Client: The target is UPF0457 protein BALH_2270 from Bacillus thuringiensis.

Target sequence: MLGIHVKKTKEELIISWQLAKITIPLRDVIEVTEDATYAGVEDTSAIRIGTAYGTTDRILIKTVKQNYVLFTTNKVSILNAINA

Starting minibinder: MTAGERSVDNLIKAMKKAKVSQEEIVKTLAQVYVQPYRAGVSKKQLRQFKRAAKKYLGKDAKRFDAIVEEWKKNPEKMYKYHPSEKLRPYFDQ

Co-folded model of the target and the binder:
Amino acid sequence: MLGIHVKKTKEELIISWQLAKITIPLRDVIEVTEDATYAGVEDTSAIRIGTAYGTTDRILIKTVKQNYVLFTTNKVSILNAINA
Amino acid sequence: MTAGERSVDNLIKAMKKAKVSQEEIVKTLAQVYVQPYRAGVSKKQLRQFKRAAKKYLGKDAKRFDAIVEEWKKNPEKMYKYHPSEKLRPYFDQ
Repeated sequence: MLGIHVKKTKEELIISWQLAKITIPLRDVIEVTEDATYAGVEDTSAIRIGTAYGTTDRILIKTVKQNYVLFTTNKVSILNAINA
Repeated sequence: MTAGERSVDNLIKAMKKAKVSQEEIVKTLAQVYVQPYRAGVSKKQLRQFKRAAKKYLGKDAKRFDAIVEEWKKNPEKMYKYHPSEKLRPYFDQ
């Protein structure tokens, strides 16, 4: 499977893509937003995960230490995992 | 099989099914290598991936290395690269 997988545990958000495995304590998560028009505002310091197609959806995860942008074609599944 | 080798195997299988060009194979492997590098994940797994990718690429391994170094220095160029839309069905279920 080539896509992004997100798992939420009791204390952590775990994001996997290919070799990348990022573990974020839930208490560090500030905001999770989706924005199909995000192209007008870019956080150049954010770590980008996934493969950006021209029409790929984006999920922004803001944390106290690091922001992440997930490029996905399965936004609903990922947000469901995060919000479960 | 190591995690790095498995990642290359899965990518190659998908790209062959999608019938993408050799240049697209080189660039897609480079992108998958550089993005985890920027996330600061396992150096051992990155080395395993790189070795397996270059073994598959053969003569194109030097072009892979050049692209990797360019994209490490200029990540914006990597983010502008869009893998073939033929691969989209294999990226998400």

Consultant: All structures and outcomes here are computed predictions, not measurements.

Client: Is the I12V, H82L variant predicted to enhance binding?

Consultant: The starting binder has no reliable placement on the target, so contacts for its Ile12 (helix 1) and His82 (a loop) are unknown. No, predicted binding is about the same. Placement remains uncertain, and neither edit is kept.

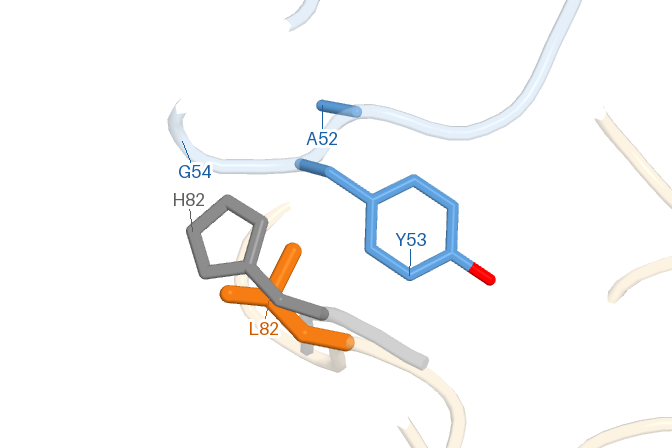
H82L near target Ala52, Tyr53 and Gly54, with the old side chain gray, the new one orange and target residues blue. Throughout, dashed lines are the polar contacts of just the one model drawn; the text follows the consensus of the predictions, so the two can differ.

Client: Would Q35N, in helix 2, help or hurt the interaction?

Consultant: Hurt, in the prediction, so it is dropped. Asparagine shortens the amide's reach, but with neither design reliably placed, contacts cannot explain the loss.

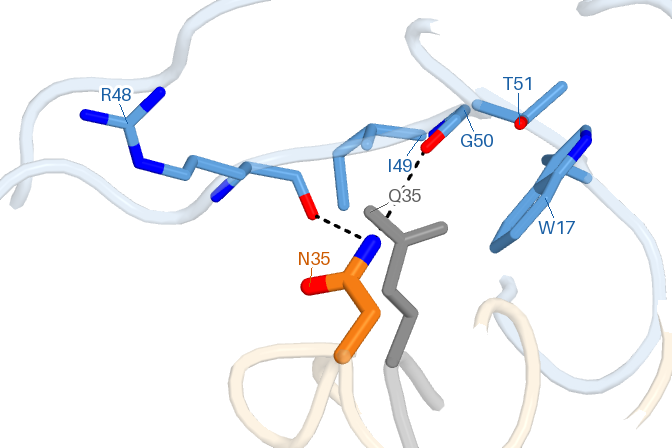
Q35N near target Trp17, Arg48 and Gly50.

Client: What would you expect Q35D and H82M, with R88S in helix 6, to do to binding?

Consultant: I would expect them to weaken it, so the starting design stays. There is still no dependable pose, and no single edit can be blamed.

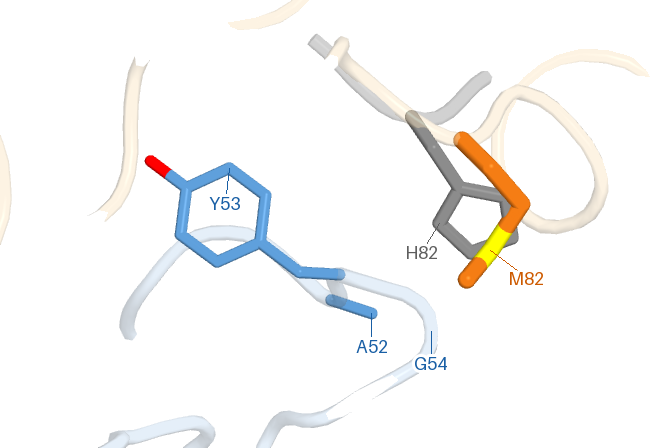
H82M near target Ala52, Tyr53 and Gly54.

Client: I'm worried D92N, in the C-terminal loop, might wreck binding. Should I be?

Consultant: No, predicted binding hardly changes. Removing the charge leaves the pose unresolved, and the edit is not kept.

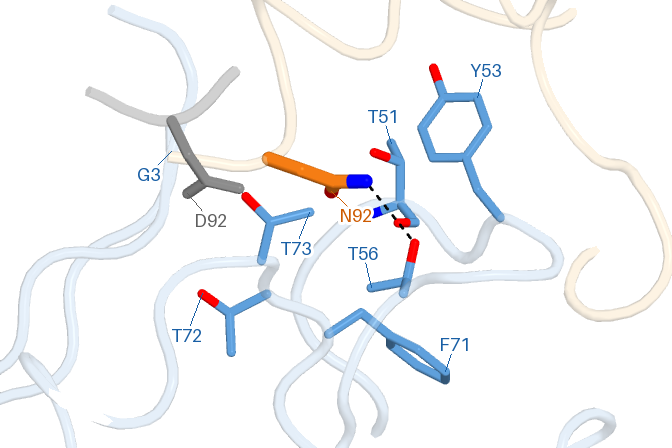
D92N near target Gly3, Tyr53 and Thr73.

Client: Does F91R, in helix 6, enhance predicted binding?

Consultant: No, it reduces predicted binding and is dropped. Trading an aromatic ring for a charge may cost hydrophobic packing, though no reliable pose confirms that.

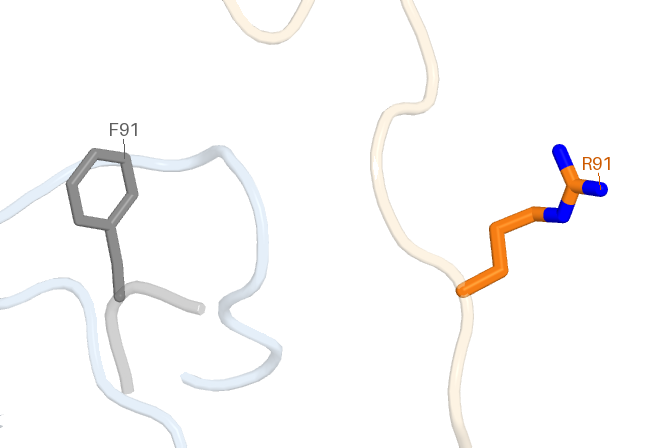
F91R, with the old binder overlaid on the new pose and no target residue close enough to draw.

Client: Would D92S help or hurt?

Consultant: Help slightly, the prediction says, making this the best design so far. The binder now has a credible pose, with its Ser92 hydrogen-bonded to target Thr73. That may steady the tail, though it doesn't show that serine itself is needed.

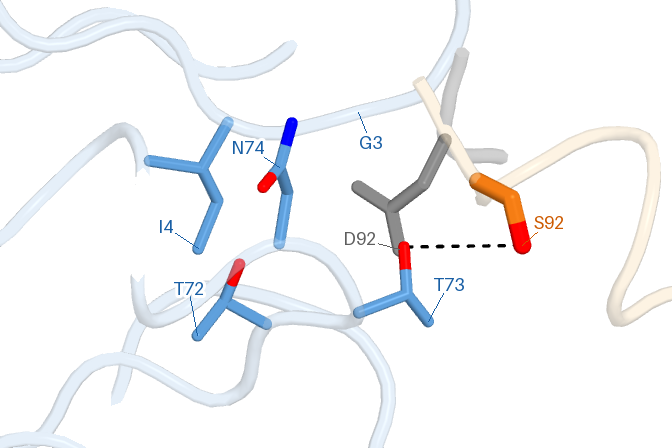
D92S near target Gly3, Thr72 and Thr73.

Client: In helix 2, binder Ala39 grazes target Ile22, Ile47 and Ile49. In helix 6, binder Leu87 hydrogen-bonds through its backbone to target Tyr53. What would you expect from A39L with L87F?

Consultant: Stronger predicted binding, so both join the best design so far. Leu39 rests against target Ile22 and Ile47, and Phe87 against target Leu2. Binder Gln31 and Tyr79 also gain hydrogen bonds, to target Thr51 and the Arg48 backbone respectively. Extra hydrophobic contact may help, but neither edit can be credited alone.

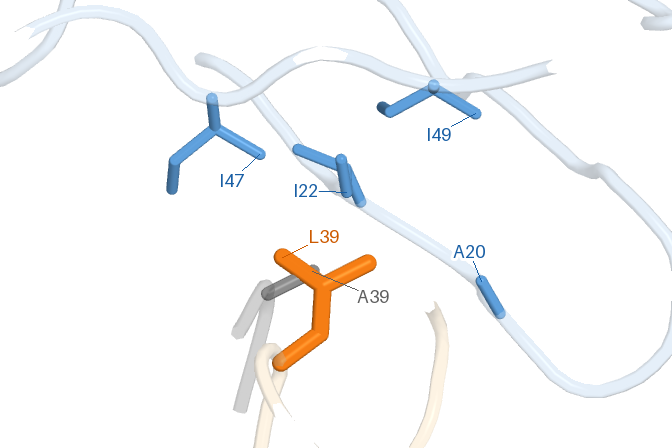
A39L near target Ile22, Ile47 and Ile49.

Client: Binder Pro36, in helix 2, lies against target Leu19 and Ala20, while the Ser92 backbone bonds to target Thr73. Should I worry that P36L with S92D might wreck binding?

Consultant: No, they are predicted to enhance it, and both carry forward. Leu36 contacts target Trp17, Gln18 and Leu19, while the restored Asp92 touches and hydrogen-bonds to target Thr73. Leucine plausibly covers this largely hydrophobic patch better and suits a helix better than proline, though this variant doesn't separate the edits.

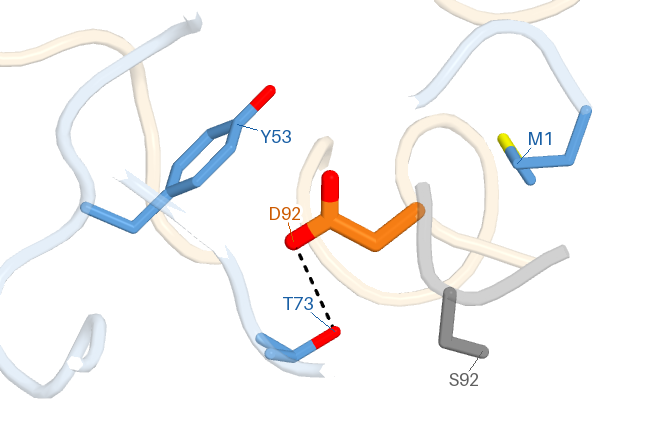
S92D near target Met1, Tyr53 and Thr73.

Client: Binder Arg88 leans on target Tyr53 and hydrogen-bonds to Thr55, and binder Phe91 sits against target Thr51 and Tyr53. Does R88T with F91S enhance predicted binding?

Consultant: No, predicted binding falls, and both are dropped. Thr88 bonds to the target's Gly54 backbone, while Ser91 only brushes target Gly3 and Thr73. Removing two large side chains from around target Tyr53 probably costs packing.

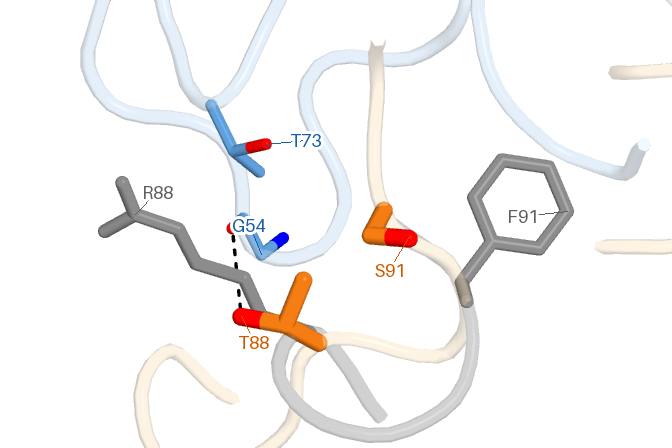
F91S and R88T near target Gly54 and Thr73, with the old binder overlaid on the new pose.

Client: Would R88N alone, replacing that arginine beside target Tyr53 and Thr55, help or hurt?

Consultant: Hurt, as modelled, so Arg88 stays. Asn88 scarcely reaches target Ala52 and Arg58. The binder shifts, and its Gln35 loses contact with target Trp17 and Gly50. Asparagine seems too short to both pack and hydrogen-bond as arginine does.

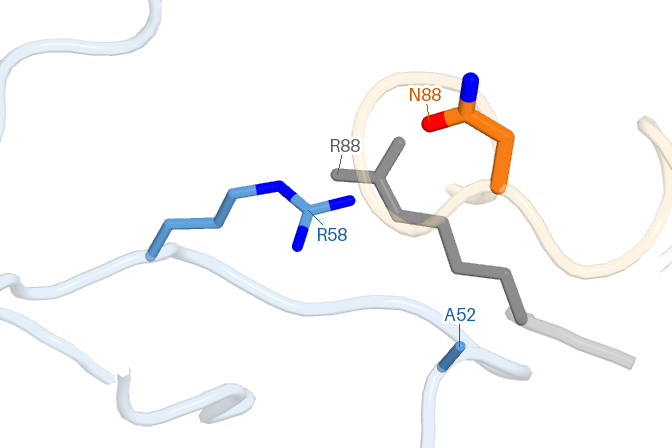
R88N near target Ala52 and Arg58, with the old binder overlaid on the new pose.

Client: Binder Glu85, in helix 6, rests on target Tyr53. What would you expect E85D to do, if anything?

Consultant: I would expect slightly stronger binding, and the edit is kept. Asp85 only skims target Tyr53, Gly54 and Thr55, while binder Arg88 gains contact with target Thr73. The shorter acid may give that arginine room to settle.

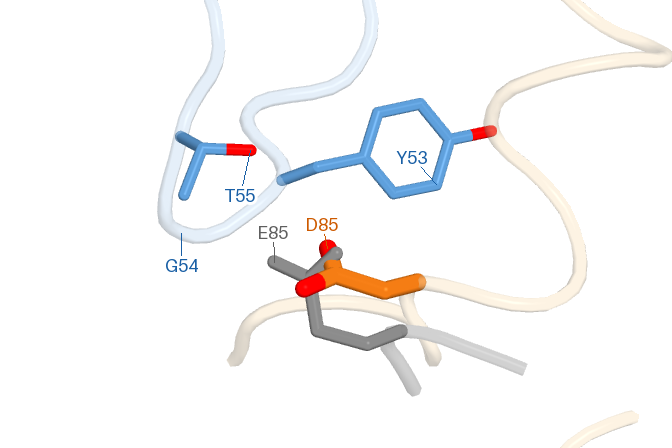
E85D near target Tyr53, Gly54 and Thr55.

Client: Binder Ile12 has no consistent target contact, Leu39 touches target Trp17, Ala20, Ile22, Ile47 and Ile49, and binder Phe87 now meets target Tyr53. I'm worried I12V, L39A and F87L might wreck binding. Should I be?

Consultant: No, predicted binding improves, giving the best design so far. Val12 still has no consistent contact, Ala39 grazes target Ala20, Ile47 and Ile49, and Leu87 brushes target Tyr53. These lighter contacts don't explain the gain. The binder may seat differently, since its Leu11 now reaches target Gln18, its Leu36 reaches Ala20, and its Arg38 bonds to the Thr44 backbone.

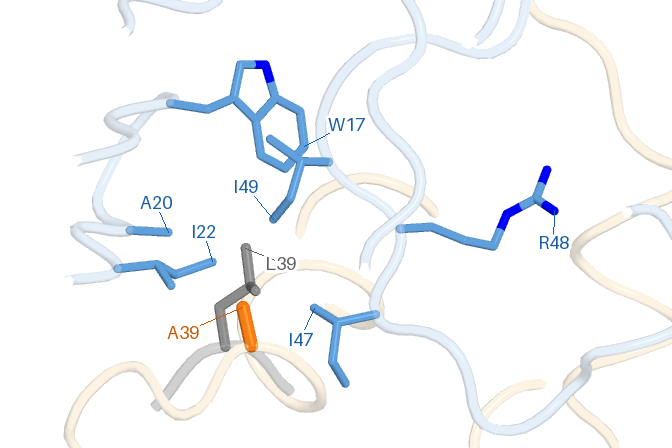
L39A near target Ala20, Ile47 and Ile49.

Client: Binder Gln45, in helix 3, touches target Leu19, and binder Ser84, in a loop, grazes target Tyr53. Does Q45W with S84Y enhance predicted binding?

Consultant: No, predicted binding drops, so neither is kept. Trp45 lies against target Ala20, and Tyr84 still only grazes Tyr53. Binder Ser7 and Leu36 lose target Leu19, and binder Val32 loses Trp17. Added bulk may disturb that patch, though either edit could be responsible.

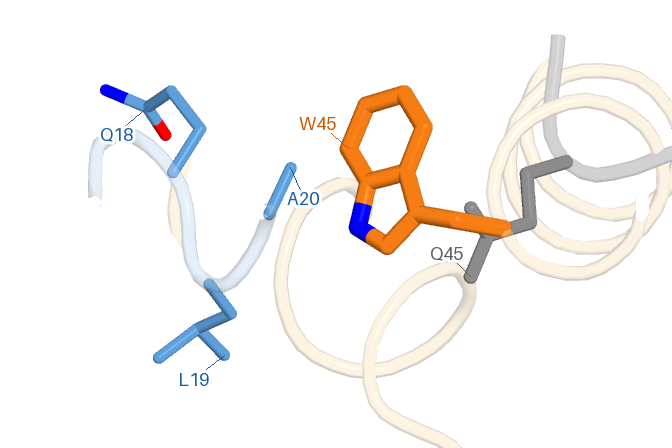
Q45W near target Gln18, Leu19 and Ala20.

Client: Binder Gln35 sits against target Trp17 and hydrogen-bonds to the backbone of target Arg48 and Gly50. Would Q35E help or hurt?

Consultant: Hurt, by the prediction, so Gln35 stays. Glu35 keeps the Trp17 contact and forms a salt bridge with target Arg48, but the backbone bonds disappear. Glutamine can donate hydrogen bonds to backbone carbonyls and charged glutamate cannot, a loss the salt bridge apparently fails to repay.

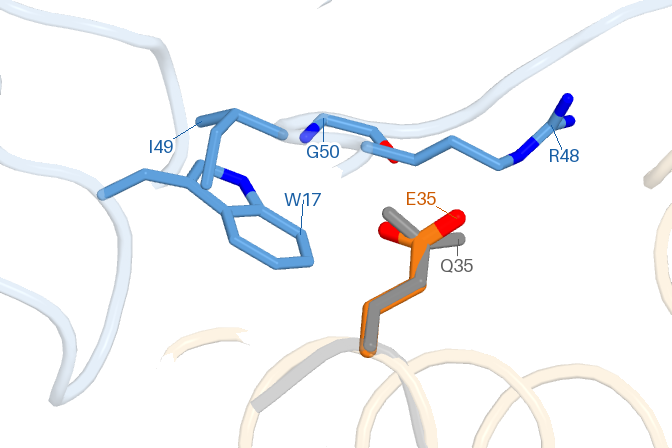
Q35E near target Trp17, Arg48 and Gly50.

Client: Binder Leu36 spans target Trp17 through Ala20, and binder Gln45 touches target Leu19. What would you expect from L36V with Q45M?

Consultant: Little change in predicted binding, so neither is kept. Val36 retains only target Trp17, while Met45 touches target Leu19 and binder Val32 gains target Gln18. Those contacts may offset valine's shorter reach.

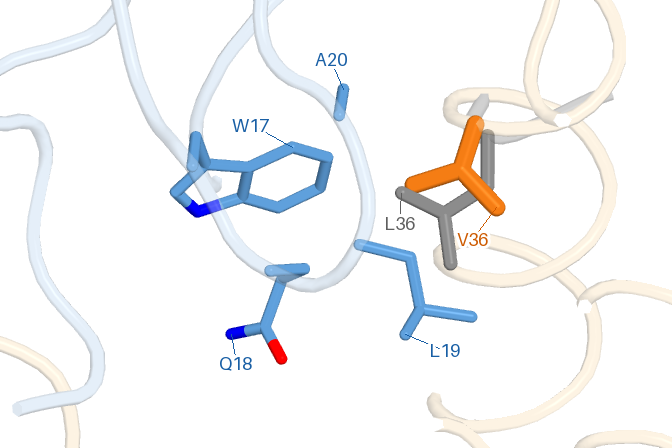
L36V near target Trp17, Gln18, Leu19 and Ala20.

Client: Which design is best overall?

Consultant: The one produced by I12V, L39A and F87L. After the reversions, it differs from the start only by I12V, P36L and E85D, yet is predicted to bind far better, with a well-defined interface.

Final sequence: MTAGERSVDNLVKAMKKAKVSQEEIVKTLAQVYVQLYRAGVSKKQLRQFKRAAKKYLGKDAKRFDAIVEEWKKNPEKMYKYHPSDKLRPYFDQ

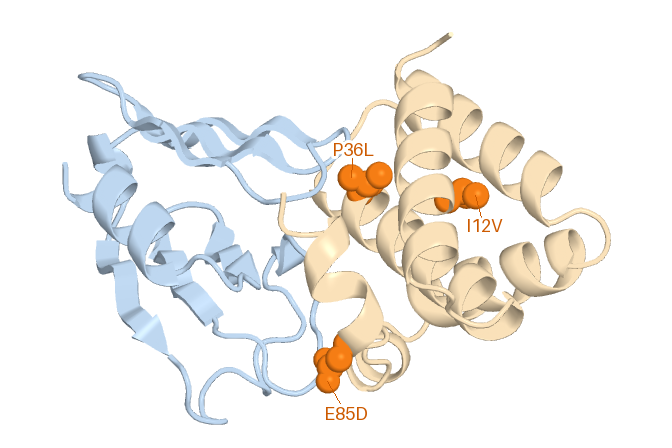
The final complex, with the target pale blue, the binder pale orange and side chains that differ from the start as orange spheres.

Client: What does this target want from a binder?

Consultant: The predictions favor hydrophobic cover for target Trp17 through Ala20, supplied by binder Leu11, Val32, Leu36, Val41 and Phe49. Valine at 36 is tolerated alongside methionine at 45, and position 39 can stay small.

They also favor hydrogen bonds to the target's backbone: binder Gln35 to Arg48 and Gly50, binder Arg38 and Tyr79 to Thr44, and binder His82 to Ala52. Along the target loop from Thr51 to Thr55, they favor a long arginine at binder position 88 and an aromatic ring at 91. At the tail, binder Asp92 bonds to target Thr73, and the backbones of binder Phe91 and Gln93 pair with target Gly3.

The predictions argue against shortening or charging Gln35, shortening Arg88, or putting arginine at 91. They also disfavor bulky aromatics at 45 and 84, at least together.